# Substitutions in a nanobody designed against a sulfurtransferase

The target is a sulfurtransferase: MADILGAKVDEEGFLVDLGDWSKEIAEQMAKDDDVSLSEEHWDVINFLREYFEEYQIAPAVRVLTKAIAKRMGKDKGNSKYLYSLFPYGPGKQGCRFAGLPKPTGCI

The starting nanobody, numbered sequentially along its chain, is: QLQLVESGGGLVQAGGSLRLSCTASGSTSMMGWFRQGPGKEREFVASINVRSGRKYYVDSVKGRFTISRDNAKNTLYLQMNSLKSEDTAVYYCAAAVLPSAIEYDHWGKGTRVTVSS

In silico complex, binder last:
């Protein structure tokens, strides 16, 4: 079982215990993917965490896209922009950095 | 429940400035300004995340408009400088109460801004 900063992760790098999440873990996950977390990344990560806290499921990428469009404008609420922040998939990579479960059907 | 009351609209010459205000009657997680010009759909102008303070703007207003918030007065502002005729619109204050909200769930009645040449 691999770990990151003392927290267990699965083979794809998702936290085994979601309660282990910290901002430091998210930053290390991003560093391992050669991604520097900007304020825009954190706005998305924080939304994912708030959404999961409320609904106990990660939002689909389409739902995330709509929420970002409403909050940050439609020039950022689209797939191309989200992939520019999360090259390995805004759903999968975004949820991993947010310390959420692996999304089914999301890229 | 949550009420949003805008003020500060009016008639102004091109190149001029206006400051819009919006007072919220309760707590919010996200606030923003939208506008609807004649014959157009309502469009995003600017937003502020109340918790983080992070601000977003539509490209057409960057450098001219500034969104801000006075936490003590629960009041959102939009400082509009270098106004152009295409800025003519009804401006709406919007808010989301829950941080998880996908949509803005509360809207003001709007304040009219007219930019004359």
């Amino acid at each position: 079982m691999a770990d990151i900063l003392g927290a267990k992760v699965d083979e794809e790098g998702f936290l085994v215990d979601l309660g282990d999440w910290s901002k430091e873990i998210a930053e290390q996950m991003a560093k391992d993917d050669d991604v520097s977390l900007s304020e825009e990344h954190w706005d998305v990560i924080n939304f994912l965490r708030e959404y999961f806290e409320e609904y106990q499921i990660a939002p689909a990428v389409r739902v995330l896209t709509k929420a970002i469009a409403k909050r940050m404008g439609k020039d950022k609420g689209n797939s191309k922009y989200l992939y520019s922040l999360f090259p390995y998939g805004p759903g999968k990579q975004g949820c991993r950095f947010a310390g959420l479960p692996k999304p089914t059907g999301c890229i | 429940q949550l009420q949003l009351v805008e003020s500060g609209g009016g008639l102004v010459q091109a190149g001029g400035s206006l400051r819009l205000s919006c007072t919220a009657s309760g707590s919010t997680s996200m606030m923003g300004w939208f506008r609807q010009g004649p014959g157009k759909e309502r469009e995003f102008v600017a937003s502020i995340n109340v918790r983080s303070g992070r601000k977003y703007y539509v490209d057409s207003v960057k450098g001219r408009f500034t969104i801000s918030r006075d936490n003590a007065k629960n009041t959102l502002y939009l400082q509009m400088n270098s106004l152009k005729s295409e800025d003519t619109a009804v401006y709406y204050c919007a808010a989301a109460v829950l941080p998880s909200a996908i949509e803005y769930d509360h809207w003001g009645k709007g304040t009219r801004v007219t930019v004359s040449s």

Every structure and every effect on binding described here comes from computation rather than experiment.

## S100D

Ser100, in the nanobody's CDR3 loop, rests against target Glu54. Replacing it with aspartate makes predicted binding much weaker, so the starting design remains the parent. The variant cannot be placed reliably on the target, probably because the new carboxylate is repelled by Glu54 and nearby Glu50.

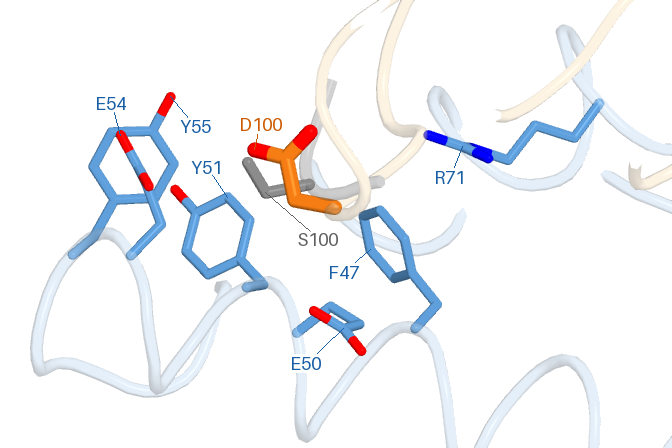
S100D laid onto the parent's pose, with the old side chain gray, the new one orange and target residues, including Glu50 and Glu54, blue. These views use one predicted model apiece and draw its polar contacts as dashes; the text goes by what most predictions agree on, which may be fewer bonds.

## I102F

Ile102 of CDR3 sits among the target's helical residues Tyr51, Val63, Lys66 and Ala67. With phenylalanine here, predicted binding is far weaker, and isoleucine stays. No dependable binding geometry emerges, which suggests that this largely nonpolar site cannot accommodate a rigid ring.

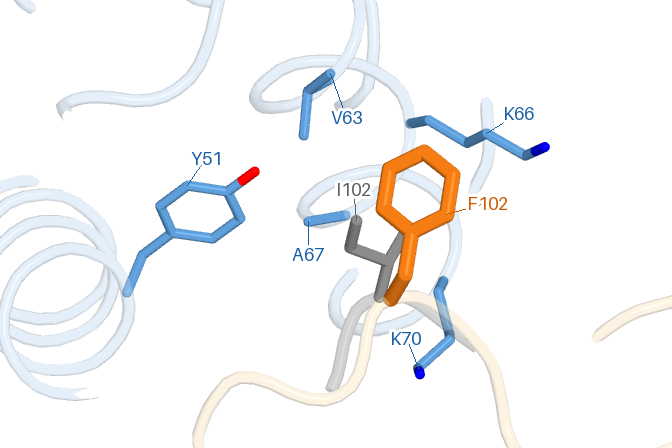
I102F among target Tyr51, Val63, Lys66, Ala67 and Lys70.

## S52G/A101S

Ser52 in CDR2, which only grazes target Asp43, becomes glycine. Ala101 in CDR3, whose backbone hydrogen-bonds to target Arg71, becomes serine. Predicted binding is essentially unchanged, and neither substitution is kept.

Gly52 has no stable partner, and the backbone of Ser101 bonds to target Lys70 instead. Nanobody Tyr56 trades target Lys76 for Arg71, while Ile102 loses target Tyr51. These shifts may offset one another.

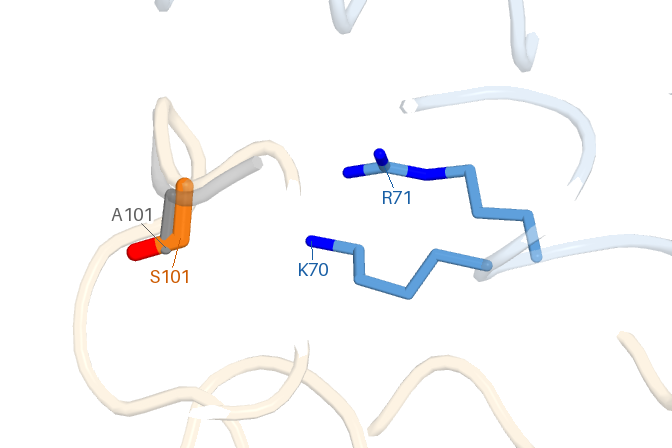
A101S beside target Lys70 and Arg71.

## P99G

Pro99 of CDR3 lies against target Glu50 and hydrogen-bonds through its backbone to target Arg71. Glycine weakens predicted binding and is not adopted. The variant's placement is uncertain; glycine probably both removes packing surface and loosens a loop that proline holds in shape.

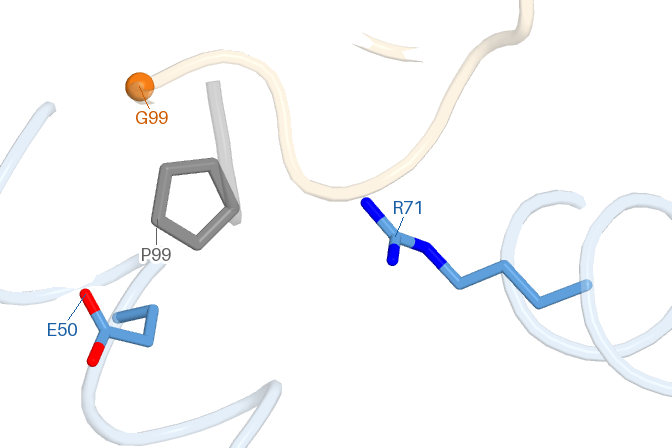
P99G laid onto the parent's pose, near target Glu50 and Arg71.

## M30W

Met30, in the CDR1 region, touches target Arg71. Tryptophan in its place gives stronger predicted binding, and this variant becomes the parent.

Trp30 reaches target Asp43 as well as Arg71. Elsewhere, nanobody Phe44 gains contact with Arg71, and Tyr56 with target Glu40. The broad indole ring plausibly fills space between two target helices that methionine leaves open.

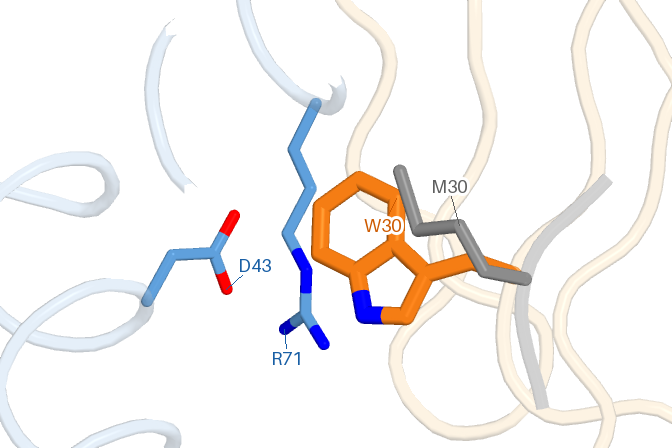
M30W with target Asp43 and Arg71.

## R54S/L98R

Arg54 in CDR2, which forms salt bridges with target Glu39 and Asp43 in this parent, becomes serine. Leu98 in CDR3, which scarcely reaches target Glu54 and Arg71, becomes arginine. Predicted binding is much stronger, and both substitutions join M30W in the parent.

Ser54 hydrogen-bonds to target Asp43. Arg98 forms a salt bridge with target Glu54, which also gains a hydrogen bond from nanobody Ser100. A compact polar residue at one site and a complementary charge at the other could both help, but their contributions cannot be separated.

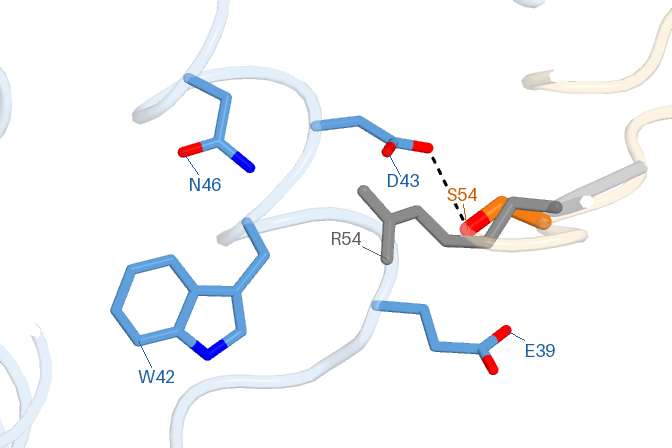
R54S near target Glu39, Trp42, Asp43 and Asn46.

## P99L/S100N

Leucine replaces nanobody Pro99, which contacts target Glu50 and Arg71. Asparagine replaces Ser100, which now touches target Glu50 and hydrogen-bonds to Glu54. The pair is predicted to bind more weakly and is set aside.

Leu99 keeps proline's contacts and adds target Asn46. Asn100 bonds to the backbone of Glu50 and touches target Tyr51, but leaves Glu54. The cost may lie in that lost hydrogen bond, in the loss of proline's rigidity, or in both.

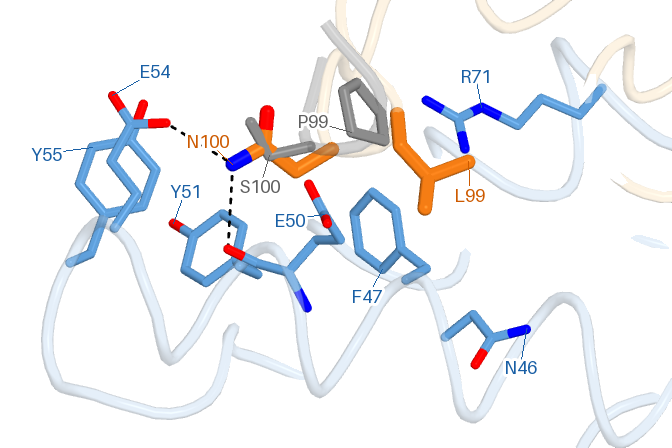
P99L/S100N with target residues including Asn46, Glu50, Tyr51 and Glu54.

## A101V

Nanobody Ala101, bonded through its backbone to target Arg71, is changed to valine. Predicted binding weakens sharply, so the parent is retained. The hydrogen bond survives, and nanobody Glu103 even gains contact with target Lys70, so the contacts do not explain the result. Branching at valine's β-carbon might strain the loop.

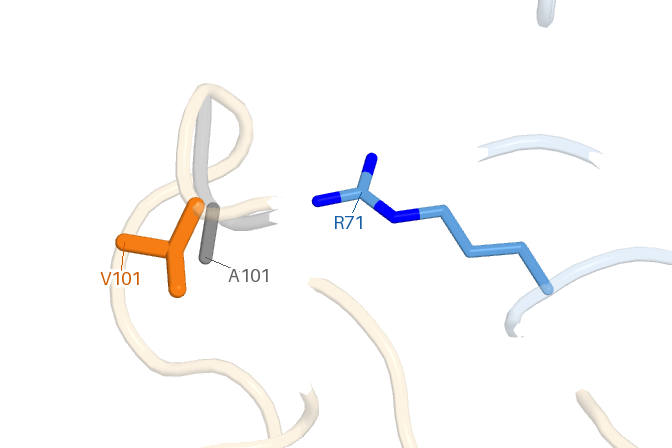
A101V next to target Arg71.

## S47R

Ser47, just before CDR2, hydrogen-bonds to the backbone of target Arg71. An arginine here leads to far weaker predicted binding and is rejected. The model finds no convincing arrangement of the complex. Serine lies close to the target's main chain, where a long, charged side chain probably has no room.

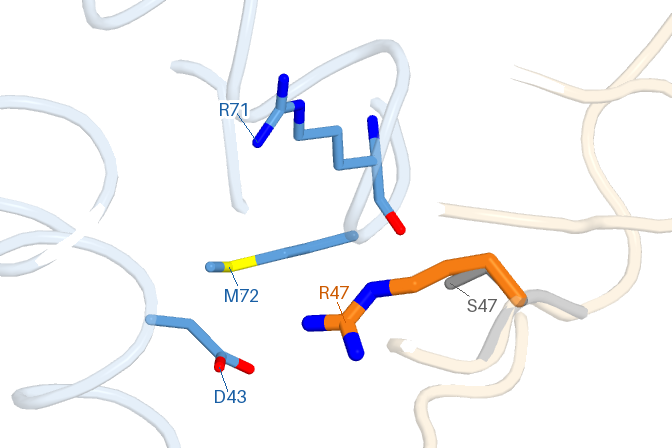
S47R laid onto the parent's pose, with target Asp43, Arg71 and Met72.

## W30Q

Glutamine replaces nanobody Trp30, which spans target Asp43 and Arg71. Predicted binding is weaker, and tryptophan is kept.

Gln30 touches and hydrogen-bonds to Arg71 but does not reach Asp43. Nanobody Tyr104 loses contact with Arg71, while Ser54 gains a bond to target Glu39. The added hydrogen bonds apparently cannot replace the ring's broad coverage, which methionine also lacks.

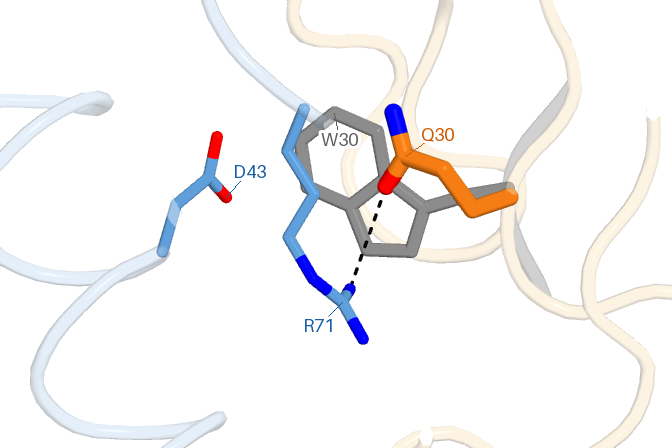
W30Q with target Asp43 and Arg71.

## Y104W

Tyr104, late in CDR3, lies against target Lys70 and Arg71 and hydrogen-bonds to the Lys70 backbone. Exchanging it for tryptophan leaves predicted binding about the same, and the parent keeps tyrosine. Trp104 reproduces these contacts, and nanobody Ser52 gains a bond to target Asp43. Either aromatic hydrogen-bond donor seems to serve.

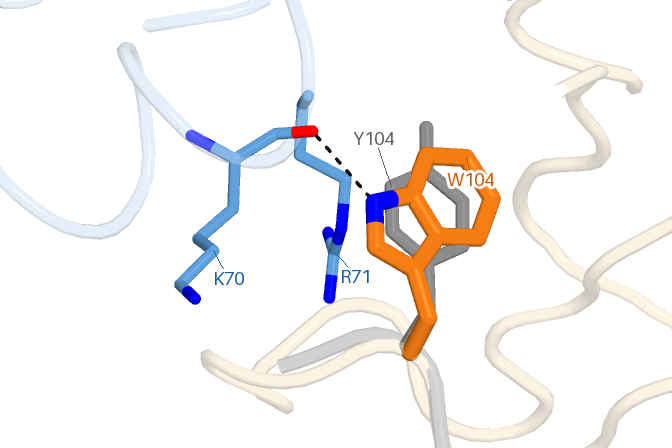
Y104W beside target Lys70 and Arg71.

## Y56I

Tyr56, at the end of CDR2, contacts target Glu40, Asp43 and Met72 and hydrogen-bonds to Asp43. The isoleucine variant has much weaker predicted binding and is dropped. Its position on the target is poorly defined, probably because isoleucine supplies neither the ring's reach nor its hydroxyl group.

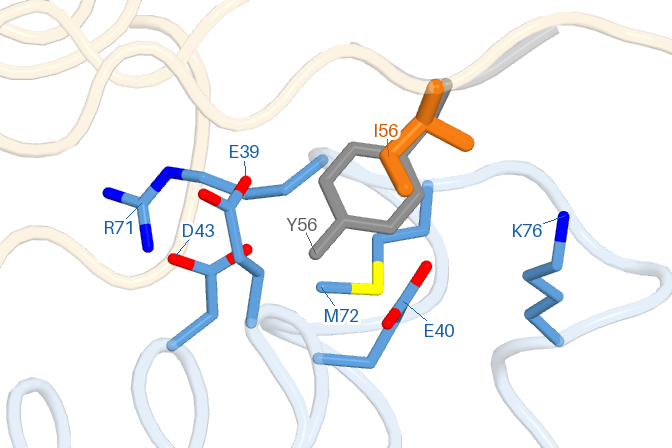
Y56I with target residues including Glu40, Asp43 and Met72.

## Y104K

Lysine now replaces nanobody Tyr104, the ring that rests on target Lys70 and Arg71. Binding is predicted to be far weaker, and tyrosine again stays.

Lys104 makes no lasting target contact. Nanobody Trp30 and Asn49 lose interactions with target Asp43, and Ser100 loses its bond to target Glu54, although Ser52 and Ser54 gain hydrogen bonds. Removing the ring and placing a positive charge near two basic residues probably unsettles the wider interface.

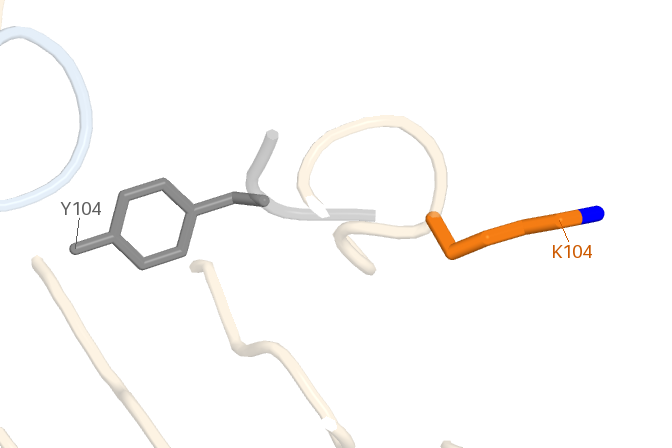
Y104K with the parent laid onto the variant's pose, and no target residue close enough to be drawn.

## S54K

Nanobody Ser54 hydrogen-bonds to target Asp43. Lysine at this position greatly weakens predicted binding and is not carried forward. Lys54 touches target Glu39 without forming a salt bridge, and the bond to Asp43 is gone. Even beside acidic residues, a short, well-placed hydroxyl seems more useful than a long, positive side chain.

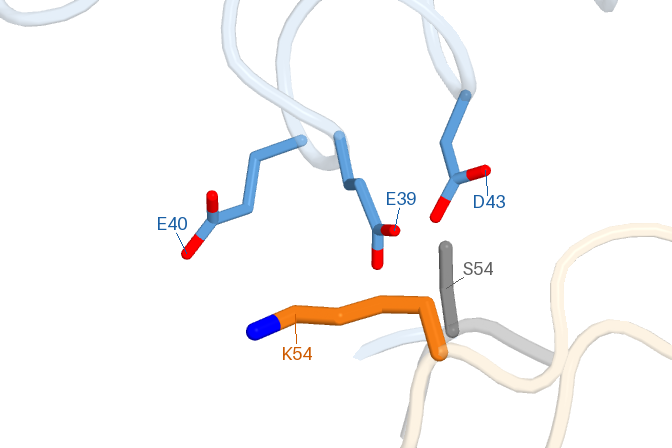
S54K near target Glu39, Glu40 and Asp43.

## S100L

Nanobody Ser100, which touches target Glu50 and hydrogen-bonds to Glu54, becomes leucine. The result is much weaker predicted binding, so serine remains.

Leu100 contacts target Phe47, Glu50, Tyr51 and Glu54, and some contacts appear elsewhere, but its side chain cannot hydrogen-bond. Its CDR3 neighbours also suffer: Pro99 loses target Glu50, Ile102 loses target Val63, and Tyr104 loses its bond to target Lys70. The added bulk appears to displace the loop.

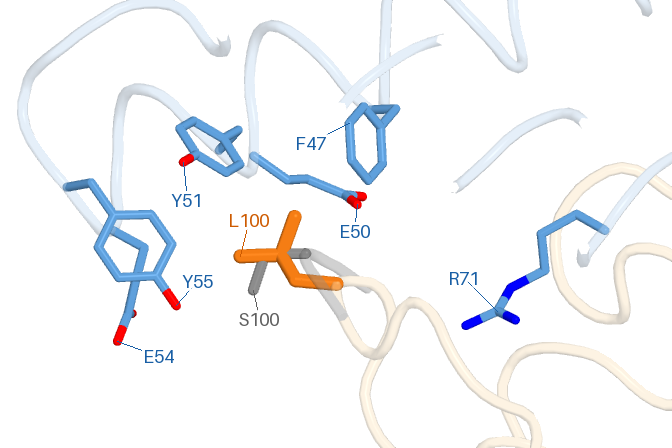
S100L among target residues including Phe47, Glu50, Tyr51 and Glu54.

## A101F

Phenylalanine replaces nanobody Ala101, whose interaction with target Arg71 is a backbone hydrogen bond. Predicted binding strengthens, making this variant the parent.

Phe101 keeps the bond and also lies against Arg71, a favorable partner for an aromatic ring. This seems to outweigh the loss of nanobody Arg51's salt bridge to target Glu50, and of packing by Ser100 against target Glu54 and Ile102 against target Ala67. Since the smaller valine fares poorly, shape probably matters more here than size.

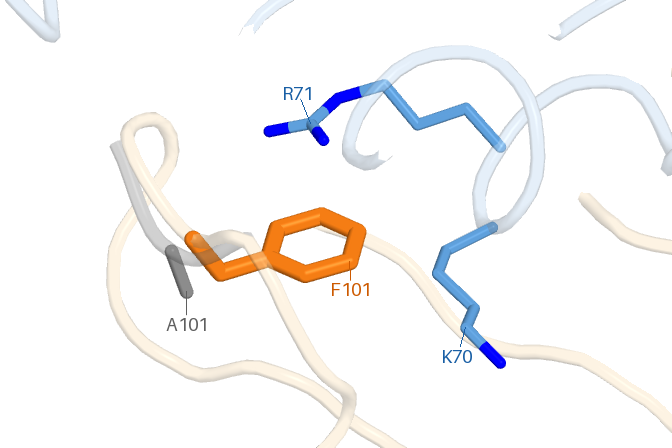
A101F beside target Lys70 and Arg71.

## S54L

Nanobody Ser54, still bonded to target Asp43, is changed to leucine. Predicted binding is far weaker than the parent's, and the substitution is discarded. Leu54 touches only target Glu39, and nanobody Tyr56 no longer packs against Asp43. As with lysine, the likely cause is a larger side chain that gives up serine's hydrogen bond.

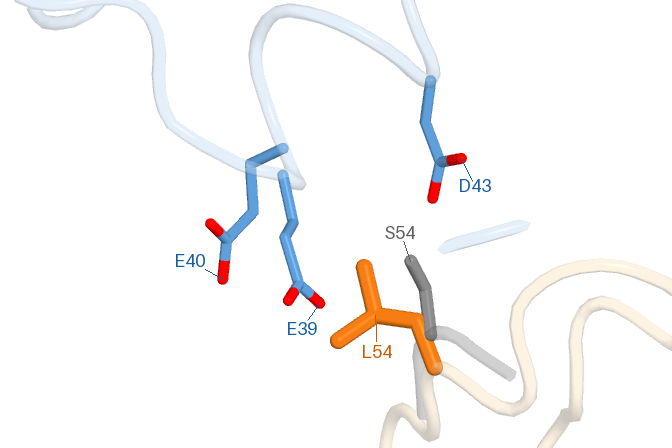
S54L near target Glu39, Glu40 and Asp43.

## S47D

Aspartate takes the place of nanobody Ser47, the hydrogen-bond partner of the target's Arg71 backbone. This variant is predicted to bind much more weakly, and the parent stands. No trustworthy model of its complex results. A carboxylate is costly to bury and cannot donate a hydrogen bond; together with S47R, this suggests that the site needs a small, neutral residue.

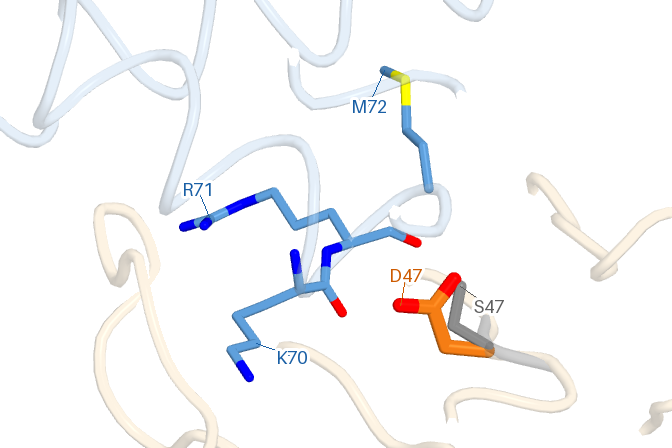
S47D laid onto the parent's pose, with target Lys70, Arg71 and Met72.

## M30W/R54S/L98R/A101F

The best design in the series carries these four substitutions. Its interface is confidently modelled, and its predicted binding is much stronger than that of the starting nanobody.

Its sequence is: QLQLVESGGGLVQAGGSLRLSCTASGSTSWMGWFRQGPGKEREFVASINVRSGSKYYVDSVKGRFTISRDNAKNTLYLQMNSLKSEDTAVYYCAAAVRPSFIEYDHWGKGTRVTVSS

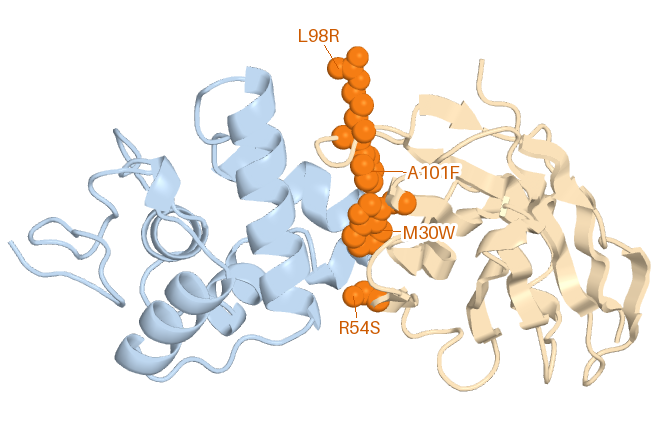
The final complex, with the target pale blue, the nanobody pale orange and side chains that differ from the start shown as orange spheres.

The predictions favor a binder that surrounds target Lys70, Arg71 and Met72 with aromatic rings, supplied here by Trp30, Phe44, Tyr56, Phe101 and Tyr104. Tryptophan serves about equally well at 104. Hydrogen bonds to Arg71 come from Ser47 and from the backbone at positions 99 and 101.

At the target's acidic residues, the predictions favor well-placed hydroxyl groups: Ser54 and Tyr56 for target Asp43, and Ser100 for target Glu54. Arg98 adds a complementary charge beside Glu54, although it is assessed only together with R54S. Pro99 appears to hold CDR3 in shape, while Ile102 suits the nonpolar site around target Tyr51 and Val63.

The changes to avoid in the binder, by these predictions, are a charged residue at 47, aspartate or leucine at 100, lysine or leucine at 54, glycine at 99, valine at 101, phenylalanine at 102, and loss of the ring at 30, 56 or 104. Added bulk is favored at 30 and 101, where a ring can lie against target Arg71, whereas positions 47, 54 and 100 are best kept small and polar.